Q: A tryptophan sits in a loop of the target, a DUF2007 domain-containing protein, between a proline and an asparagine. How does the starting antibody Fv meet it?

Target: MKGSCLILFRSDTCTLERAEQELRAYNLQVHQNGNSLMVERSGSSKFQIVLVREPHVIKEAQEIAEGTEHEQSISLCDARFEVTIDDLEMALDEINTLMEVQGALQDASSGYAFLPWNGQIIKPWVG

Starting design: VH: QVQLVQSGAEVKKPGSSVKVSCKASGGTFSRYVISWVRQAPGQGLEYLGYIYPKRGYTRYNQKFKGRVTITADKSTSTAYMELSSLRSEDTAVYYCARGGDDTDYGPFFAYWGQGTMVTVSS VL: DVVMTQSPLSLPVTLGQPASISCRSSQSLLFRRGYTLFYWFQQRPGQSPRRLIYKASERDSGVPDRFSGSGSGTDFTLKISRVEAEDVGVYYCMQDFYSPYTFGQGTKLEIK

A: With each chain numbered sequentially, that is target Trp117. Heavy-chain Tyr50, Tyr52 and Tyr57 gather around its loop, heavy-chain Arg59 forms salt bridges with target Glu89 and Asp93, and the light chain lies against target Ile95, Asn96 and Met99. All structures and outcomes here are computed, and none is confirmed by experiment. Each trial is compared with the reference, the best design so far.

Q: If heavy-chain Y52L/F108L were adopted, would it be worth keeping?

A: No, predicted binding declines sharply. Heavy-chain Tyr52 covers the target loop from Pro116 to Gly119, and heavy-chain Phe108 rests on target Asn118. With the leucines, no reliable binding arrangement emerges. The loop may need flat rings, though the two effects cannot be separated here.

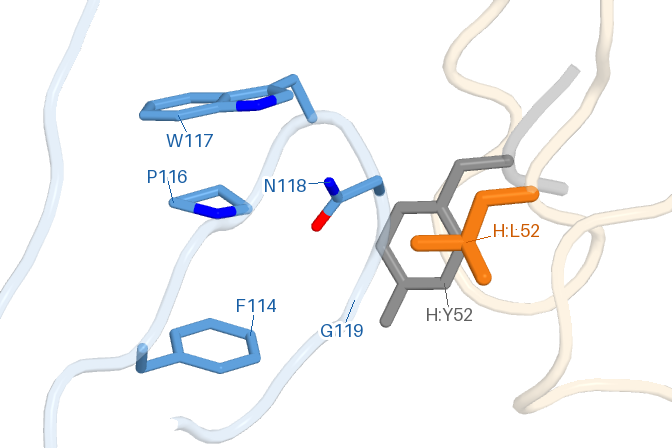
Heavy-chain Y52L beside target Pro116 to Gly119, with the old side chain gray, the new one orange and target residues blue. Dashes in these pictures mark polar contacts in a single prediction; the description keeps to bonds found in a majority of the models.

Q: I'm thinking about heavy-chain Y105W. Worth it?

A: Not for binding; little change is expected. The tyrosine only grazes target Ile122, whereas tryptophan settles against target Ile95, Leu98, Met99, Gln102, Leu115 and Ile122. The contacts don't explain why filling this largely hydrophobic patch brings no gain. The reference stays.

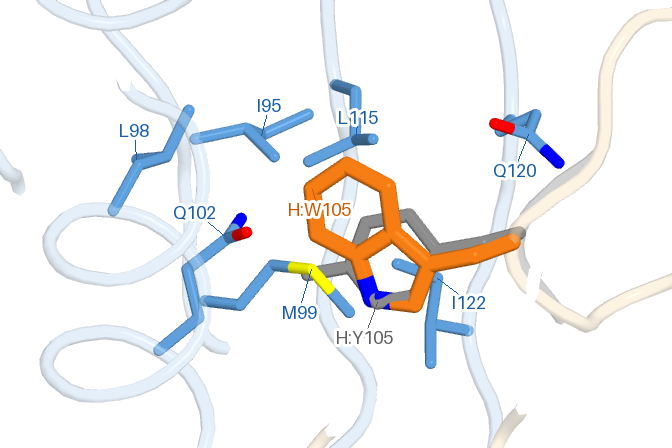
Heavy-chain Y105W with target Ile95, Met99, Leu115 and Ile122.

Q: Claim: heavy-chain R31V/T103V and the reference bind about equally. True or false?

A: False; the variant is predicted to bind worse. Heavy-chain Arg31 and Thr103 only skim the target around Glu66 to His70. Val31 finds no lasting partner, and Val103 brushes target Gln120 and Ile121. The cost may be indirect: heavy-chain Pro107 leaves target Gln120, and light-chain Tyr98 loses its hydrogen bond to target Asn96.

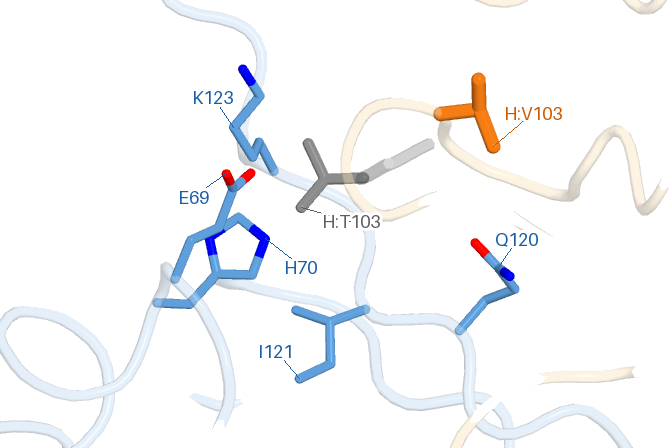
Heavy-chain T103V with target Glu69, His70, Gln120 and Ile121.

Q: Would heavy-chain Y50L with light-chain S99Y be worth keeping?

A: No, modelled binding falls steeply, and the complex becomes uncertain. Heavy-chain Tyr50 lies against target Trp117 and Asn118 and hydrogen-bonds to the Trp117 backbone, which a leucine side chain cannot do. Light-chain Ser99 hardly reaches target Asp93, but added bulk there could also contribute.

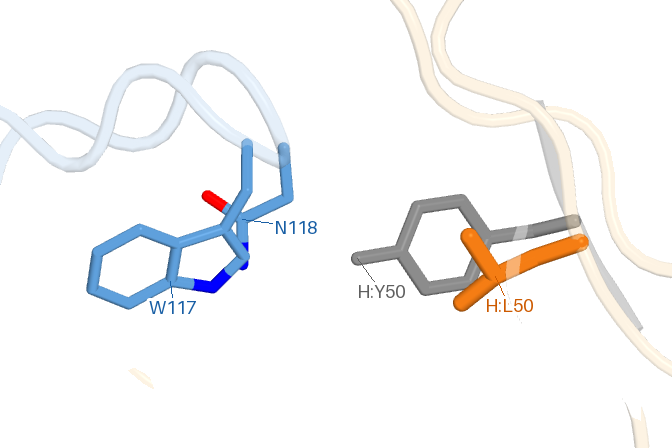
Heavy-chain Y50L with target Trp117 and Asn118.

Q: What about heavy-chain V33A/F108W? Worth it?

A: Not for binding, which is predicted to stay about level. Both positions meet target Asn118: alanine mostly withdraws, while tryptophan keeps the contact. Heavy-chain Thr103 gains a backbone hydrogen bond with target Lys123, but light-chain Tyr98 loses its bond to target Asn96. These shifts may cancel, and the reference stands.

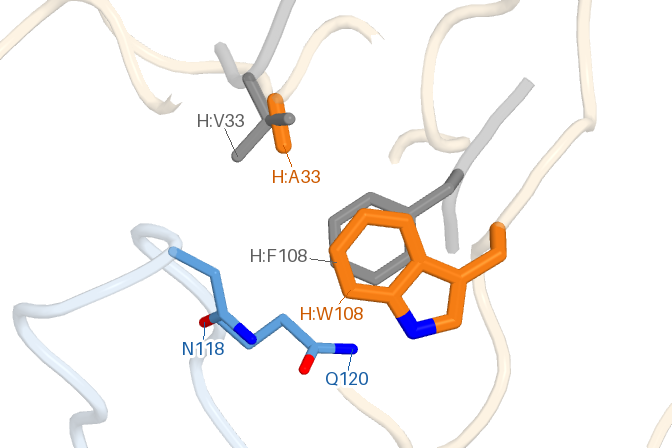
Heavy-chain V33A/F108W with target Asn118 and Gln120.

Q: Claim: heavy-chain Y50W/Y52K binds about as well as the reference. True or false?

A: False; predicted binding is far worse, with no dependable placement on the target. Both tyrosines normally press against target Trp117 and Asn118. Tryptophan lacks the hydroxyl and lysine lacks the ring, so either could spoil the fit.

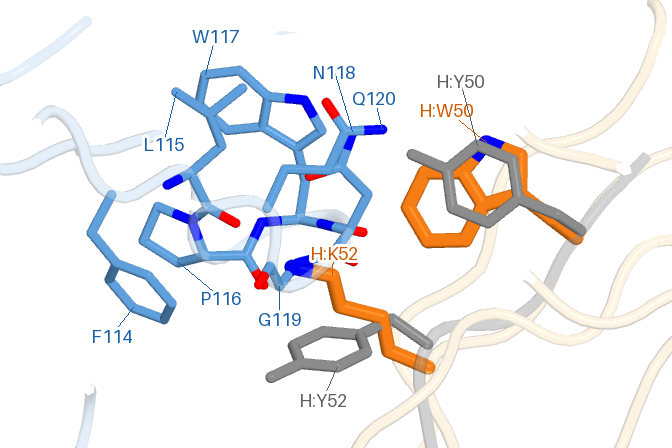
Heavy-chain Y50W/Y52K, laid onto the earlier design's pose, with target Pro116 to Gly119.

Q: If light-chain R32W/R33T were adopted, would it be worth keeping?

A: No, computed binding drops greatly, and no clear pose remains. Light-chain Arg32 grazes target Tyr26, and light-chain Arg33 leans on target Trp125. With target Glu100 and Asp107 nearby, removing positive charge plausibly hurts.

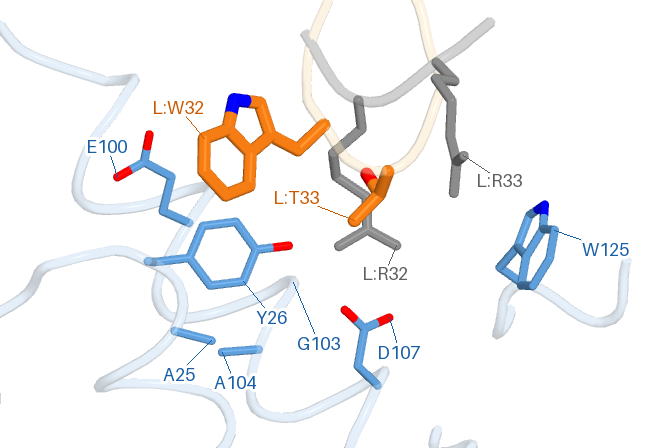
Light-chain R32W/R33T with target Tyr26, Glu100, Asp107 and Trp125.

Q: I'm considering heavy-chain Y57V with light-chain R33L. Worth it?

A: Probably not; a large fall in binding is predicted. Heavy-chain Tyr57 spans target Leu88, Pro116 and Trp117, while light-chain Arg33 meets target Trp125. The shorter replacements may not reach these partners, but the variant's placement is too uncertain to tell.

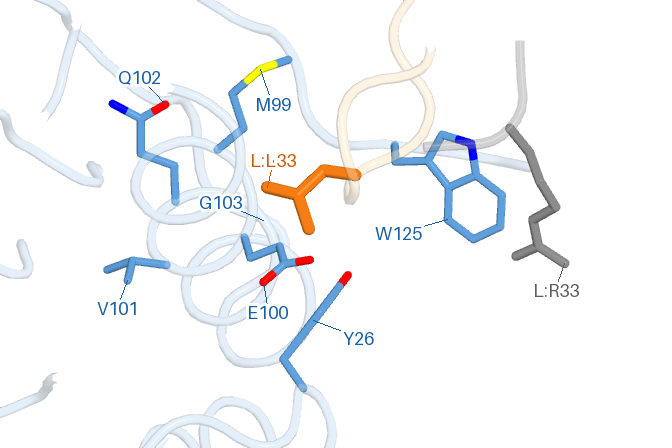
Light-chain R33L, laid onto the earlier design's pose, with target Glu100, Gly103 and Trp125.

Q: Claim: heavy-chain Y52V alone leaves binding about equal. True or false?

A: False; it is predicted to be far weaker, without a credible pose. This substitution isolates heavy-chain Tyr52. A short, branched valine probably cannot replace the broad ring lying across target Pro116 to Gly119.

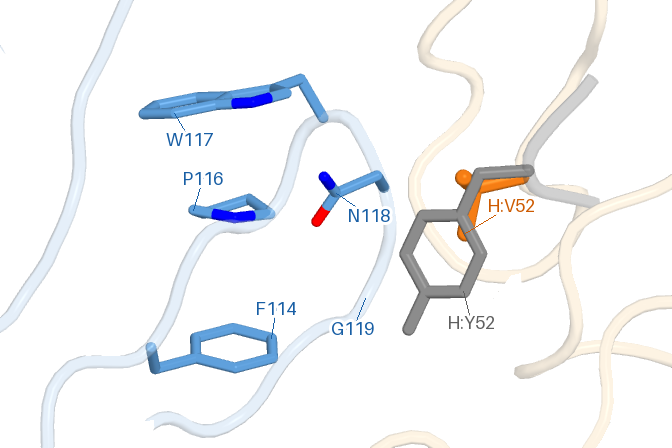
Heavy-chain Y52V with target Pro116, Trp117, Asn118 and Gly119.

Q: Would heavy-chain T103R with light-chain F97Y be worth keeping?

A: Yes, predicted binding improves, and this becomes the reference. Where threonine made only glancing contact, heavy-chain Arg103 hydrogen-bonds to the backbone of target Gly119. Light-chain Tyr97 keeps phenylalanine's packing against target Ile95 and Met99 and adds a hydrogen bond to target Asn96. Either added bond could account for the gain.

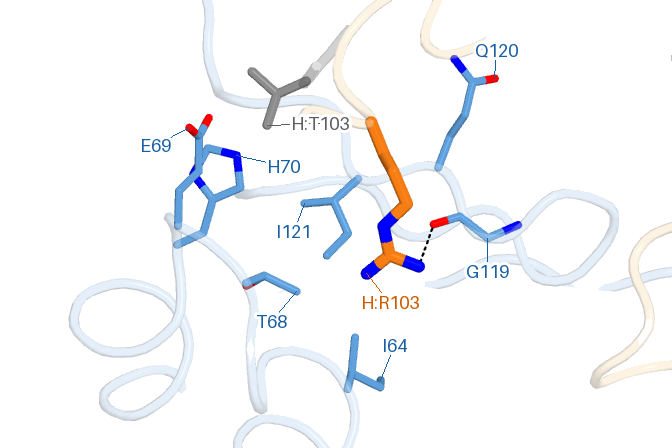
Heavy-chain T103R with target Ile64, Thr68, Gly119 and Ile121.

Q: How about heavy-chain R55Y/Y57F? Worth it?

A: Probably, yes. A gain in binding is predicted, and both carry forward. Heavy-chain Tyr55 keeps arginine's contact with target Pro116 and adds target Phe114. Heavy-chain Phe57 gives up a hydrogen bond to target Glu89, but retains target Met1, Leu88 and Trp117 and adds Leu92. Broader hydrophobic packing may explain the pair's advantage, which comes despite light-chain Arg33 losing a salt bridge to target Asp107.

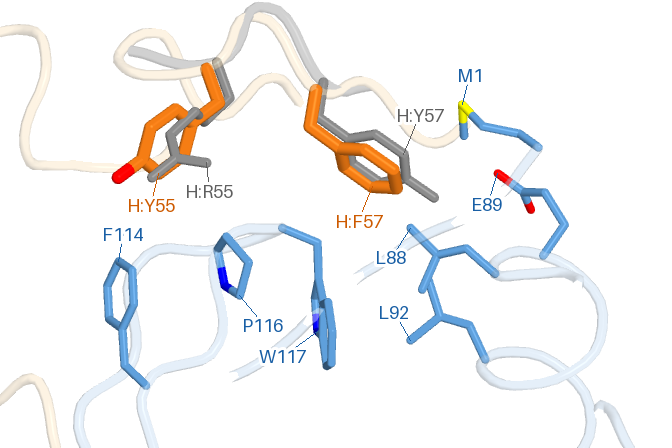
Heavy-chain R55Y/Y57F with target Leu88, Leu92, Phe114, Pro116 and Trp117.

Q: Claim: heavy-chain D104I with light-chain Y35M roughly matches the reference. True or false?

A: False; it is expected to bind worse. Heavy-chain Asp104 has a salt bridge with target Lys123, and its backbone hydrogen-bonds to target Gln120 and Ile121. Isoleucine trades these for packing against target His70 and Ile121. Light-chain Tyr35 rests on target Met99 and Ile122, whereas methionine just brushes Ile122. Either loss could matter.

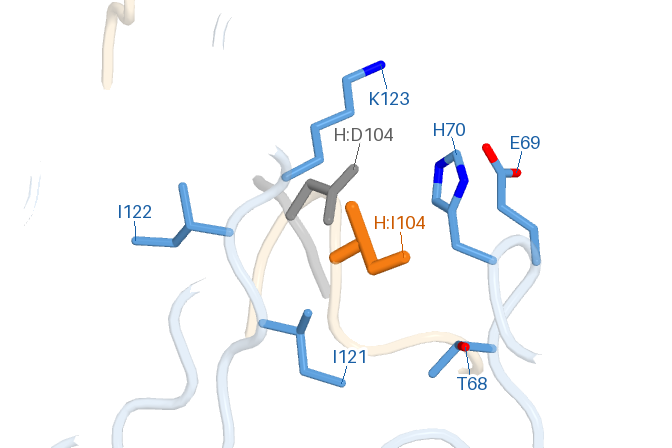
Heavy-chain D104I with target His70, Ile121 and Lys123.

Q: If heavy-chain P107N were adopted, would it be worth keeping?

A: Yes, modelled binding improves, and it joins the reference. Asparagine touches target Gln120 less than proline does, so the benefit looks indirect. Heavy-chain Asp102 gains a hydrogen bond to the backbone of target Glu69, and heavy-chain Tyr50 regains packing against target Trp117, although heavy-chain Phe57 leaves target Met1 and Leu92. Removing proline's constraint may let the antibody loop settle differently.

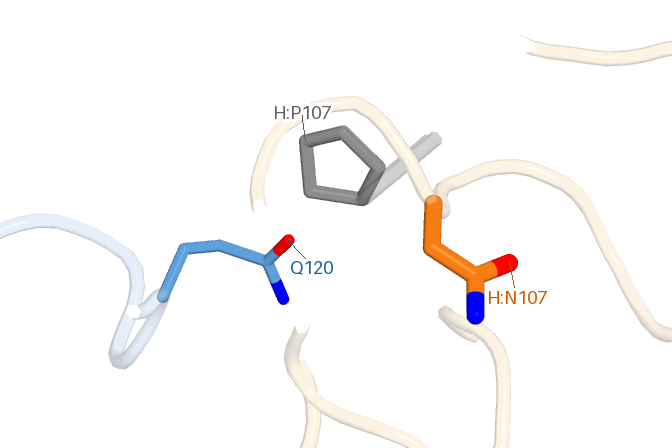
Heavy-chain P107N with target Gln120.

Q: I'm thinking about heavy-chain Y50T/R103N. Worth it?

A: Probably not; binding is predicted to fall drastically, leaving no trustworthy pose. In the reference, heavy-chain Arg103 hydrogen-bonds to the target backbone at Ile64, Glu66 and Gly119, and heavy-chain Tyr50 does so at Trp117. Both replacements are polar, but probably too short to do the same.

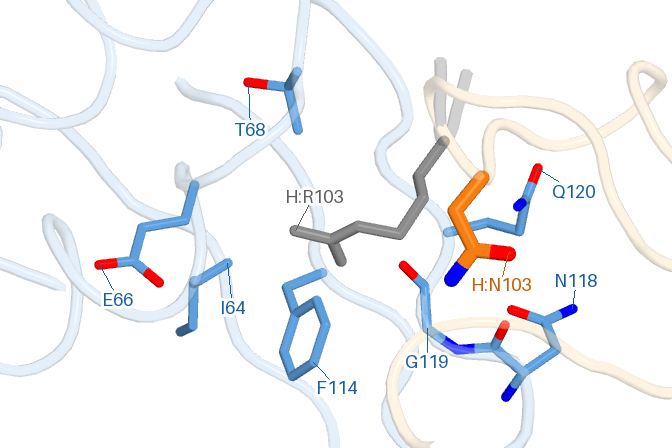
Heavy-chain R103N, laid onto the earlier design's pose, with target Ile64, Glu66 and Gly119.

Q: Claim: heavy-chain F57R and the reference bind about equally. True or false?

A: False; the variant is predicted to bind far worse. Arginine keeps the contact with target Trp117 but loses Leu88. Light-chain Tyr35 and Tyr98 also lose their hydrogen bonds to target Lys123 and Asn96, respectively. A flexible, charged side chain seems poorly suited to this hydrophobic spot.

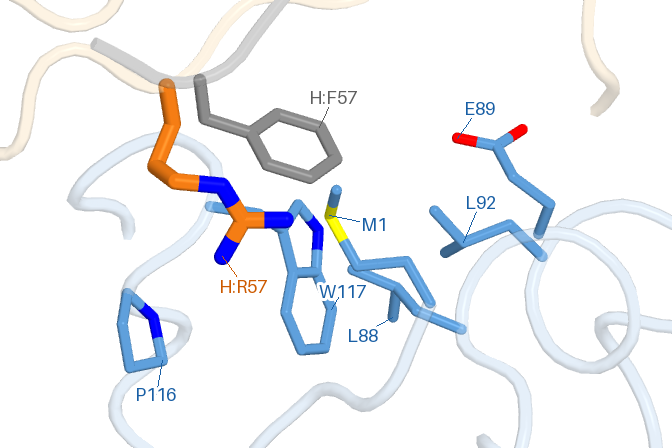
Heavy-chain F57R with target Leu88, Glu89, Leu92 and Trp117.

Q: Which design comes out best overall?

A: The one carrying heavy-chain R55Y/Y57F/T103R/P107N and light-chain F97Y. Its predicted binding is far better than the starting design's, and its interface is modelled with confidence.

Final design: VH: QVQLVQSGAEVKKPGSSVKVSCKASGGTFSRYVISWVRQAPGQGLEYLGYIYPKYGFTRYNQKFKGRVTITADKSTSTAYMELSSLRSEDTAVYYCARGGDDRDYGNFFAYWGQGTMVTVSS VL: DVVMTQSPLSLPVTLGQPASISCRSSQSLLFRRGYTLFYWFQQRPGQSPRRLIYKASERDSGVPDRFSGSGSGTDFTLKISRVEAEDVGVYYCMQDYYSPYTFGQGTKLEIK

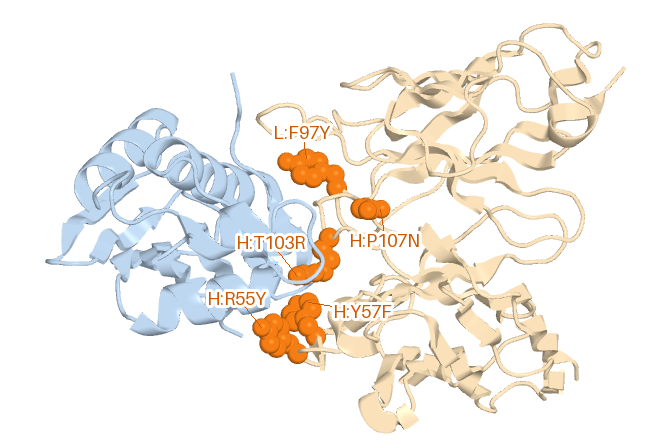
The whole final complex, with the target pale blue, the binder pale orange and side chains that differ from the start as orange spheres.

Q: So what does this target want from a binder?

A: The predictions favor aromatic rings around the target's Trp117 loop: heavy-chain Tyr50 bonding to its backbone, Tyr52 lying across it, and Tyr55 and Phe57 covering the hydrophobic surface alongside. The evidence is clearest at heavy-chain 52 and 57, where single substitutions are costly. At heavy-chain 108, either phenylalanine or tryptophan appears acceptable.

They also favor a long hydrogen-bond donor, arginine, at heavy-chain 103 and tyrosine at light-chain 97, though these arrive together, and asparagine over proline at heavy-chain 107. In the final model, arginines meet the target's acidic residues: heavy-chain Arg31 pairs with Glu66, heavy-chain Arg59 with Glu89 and Asp93, and light-chain Arg32 and Arg33 with Asp107.

The predictions discourage aliphatic or charged replacements for the central rings and, on evidence from paired substitutions, removing light-chain Arg33 or heavy-chain Asp104. Extra contact alone, as with tryptophan at heavy-chain 105, need not improve predicted binding.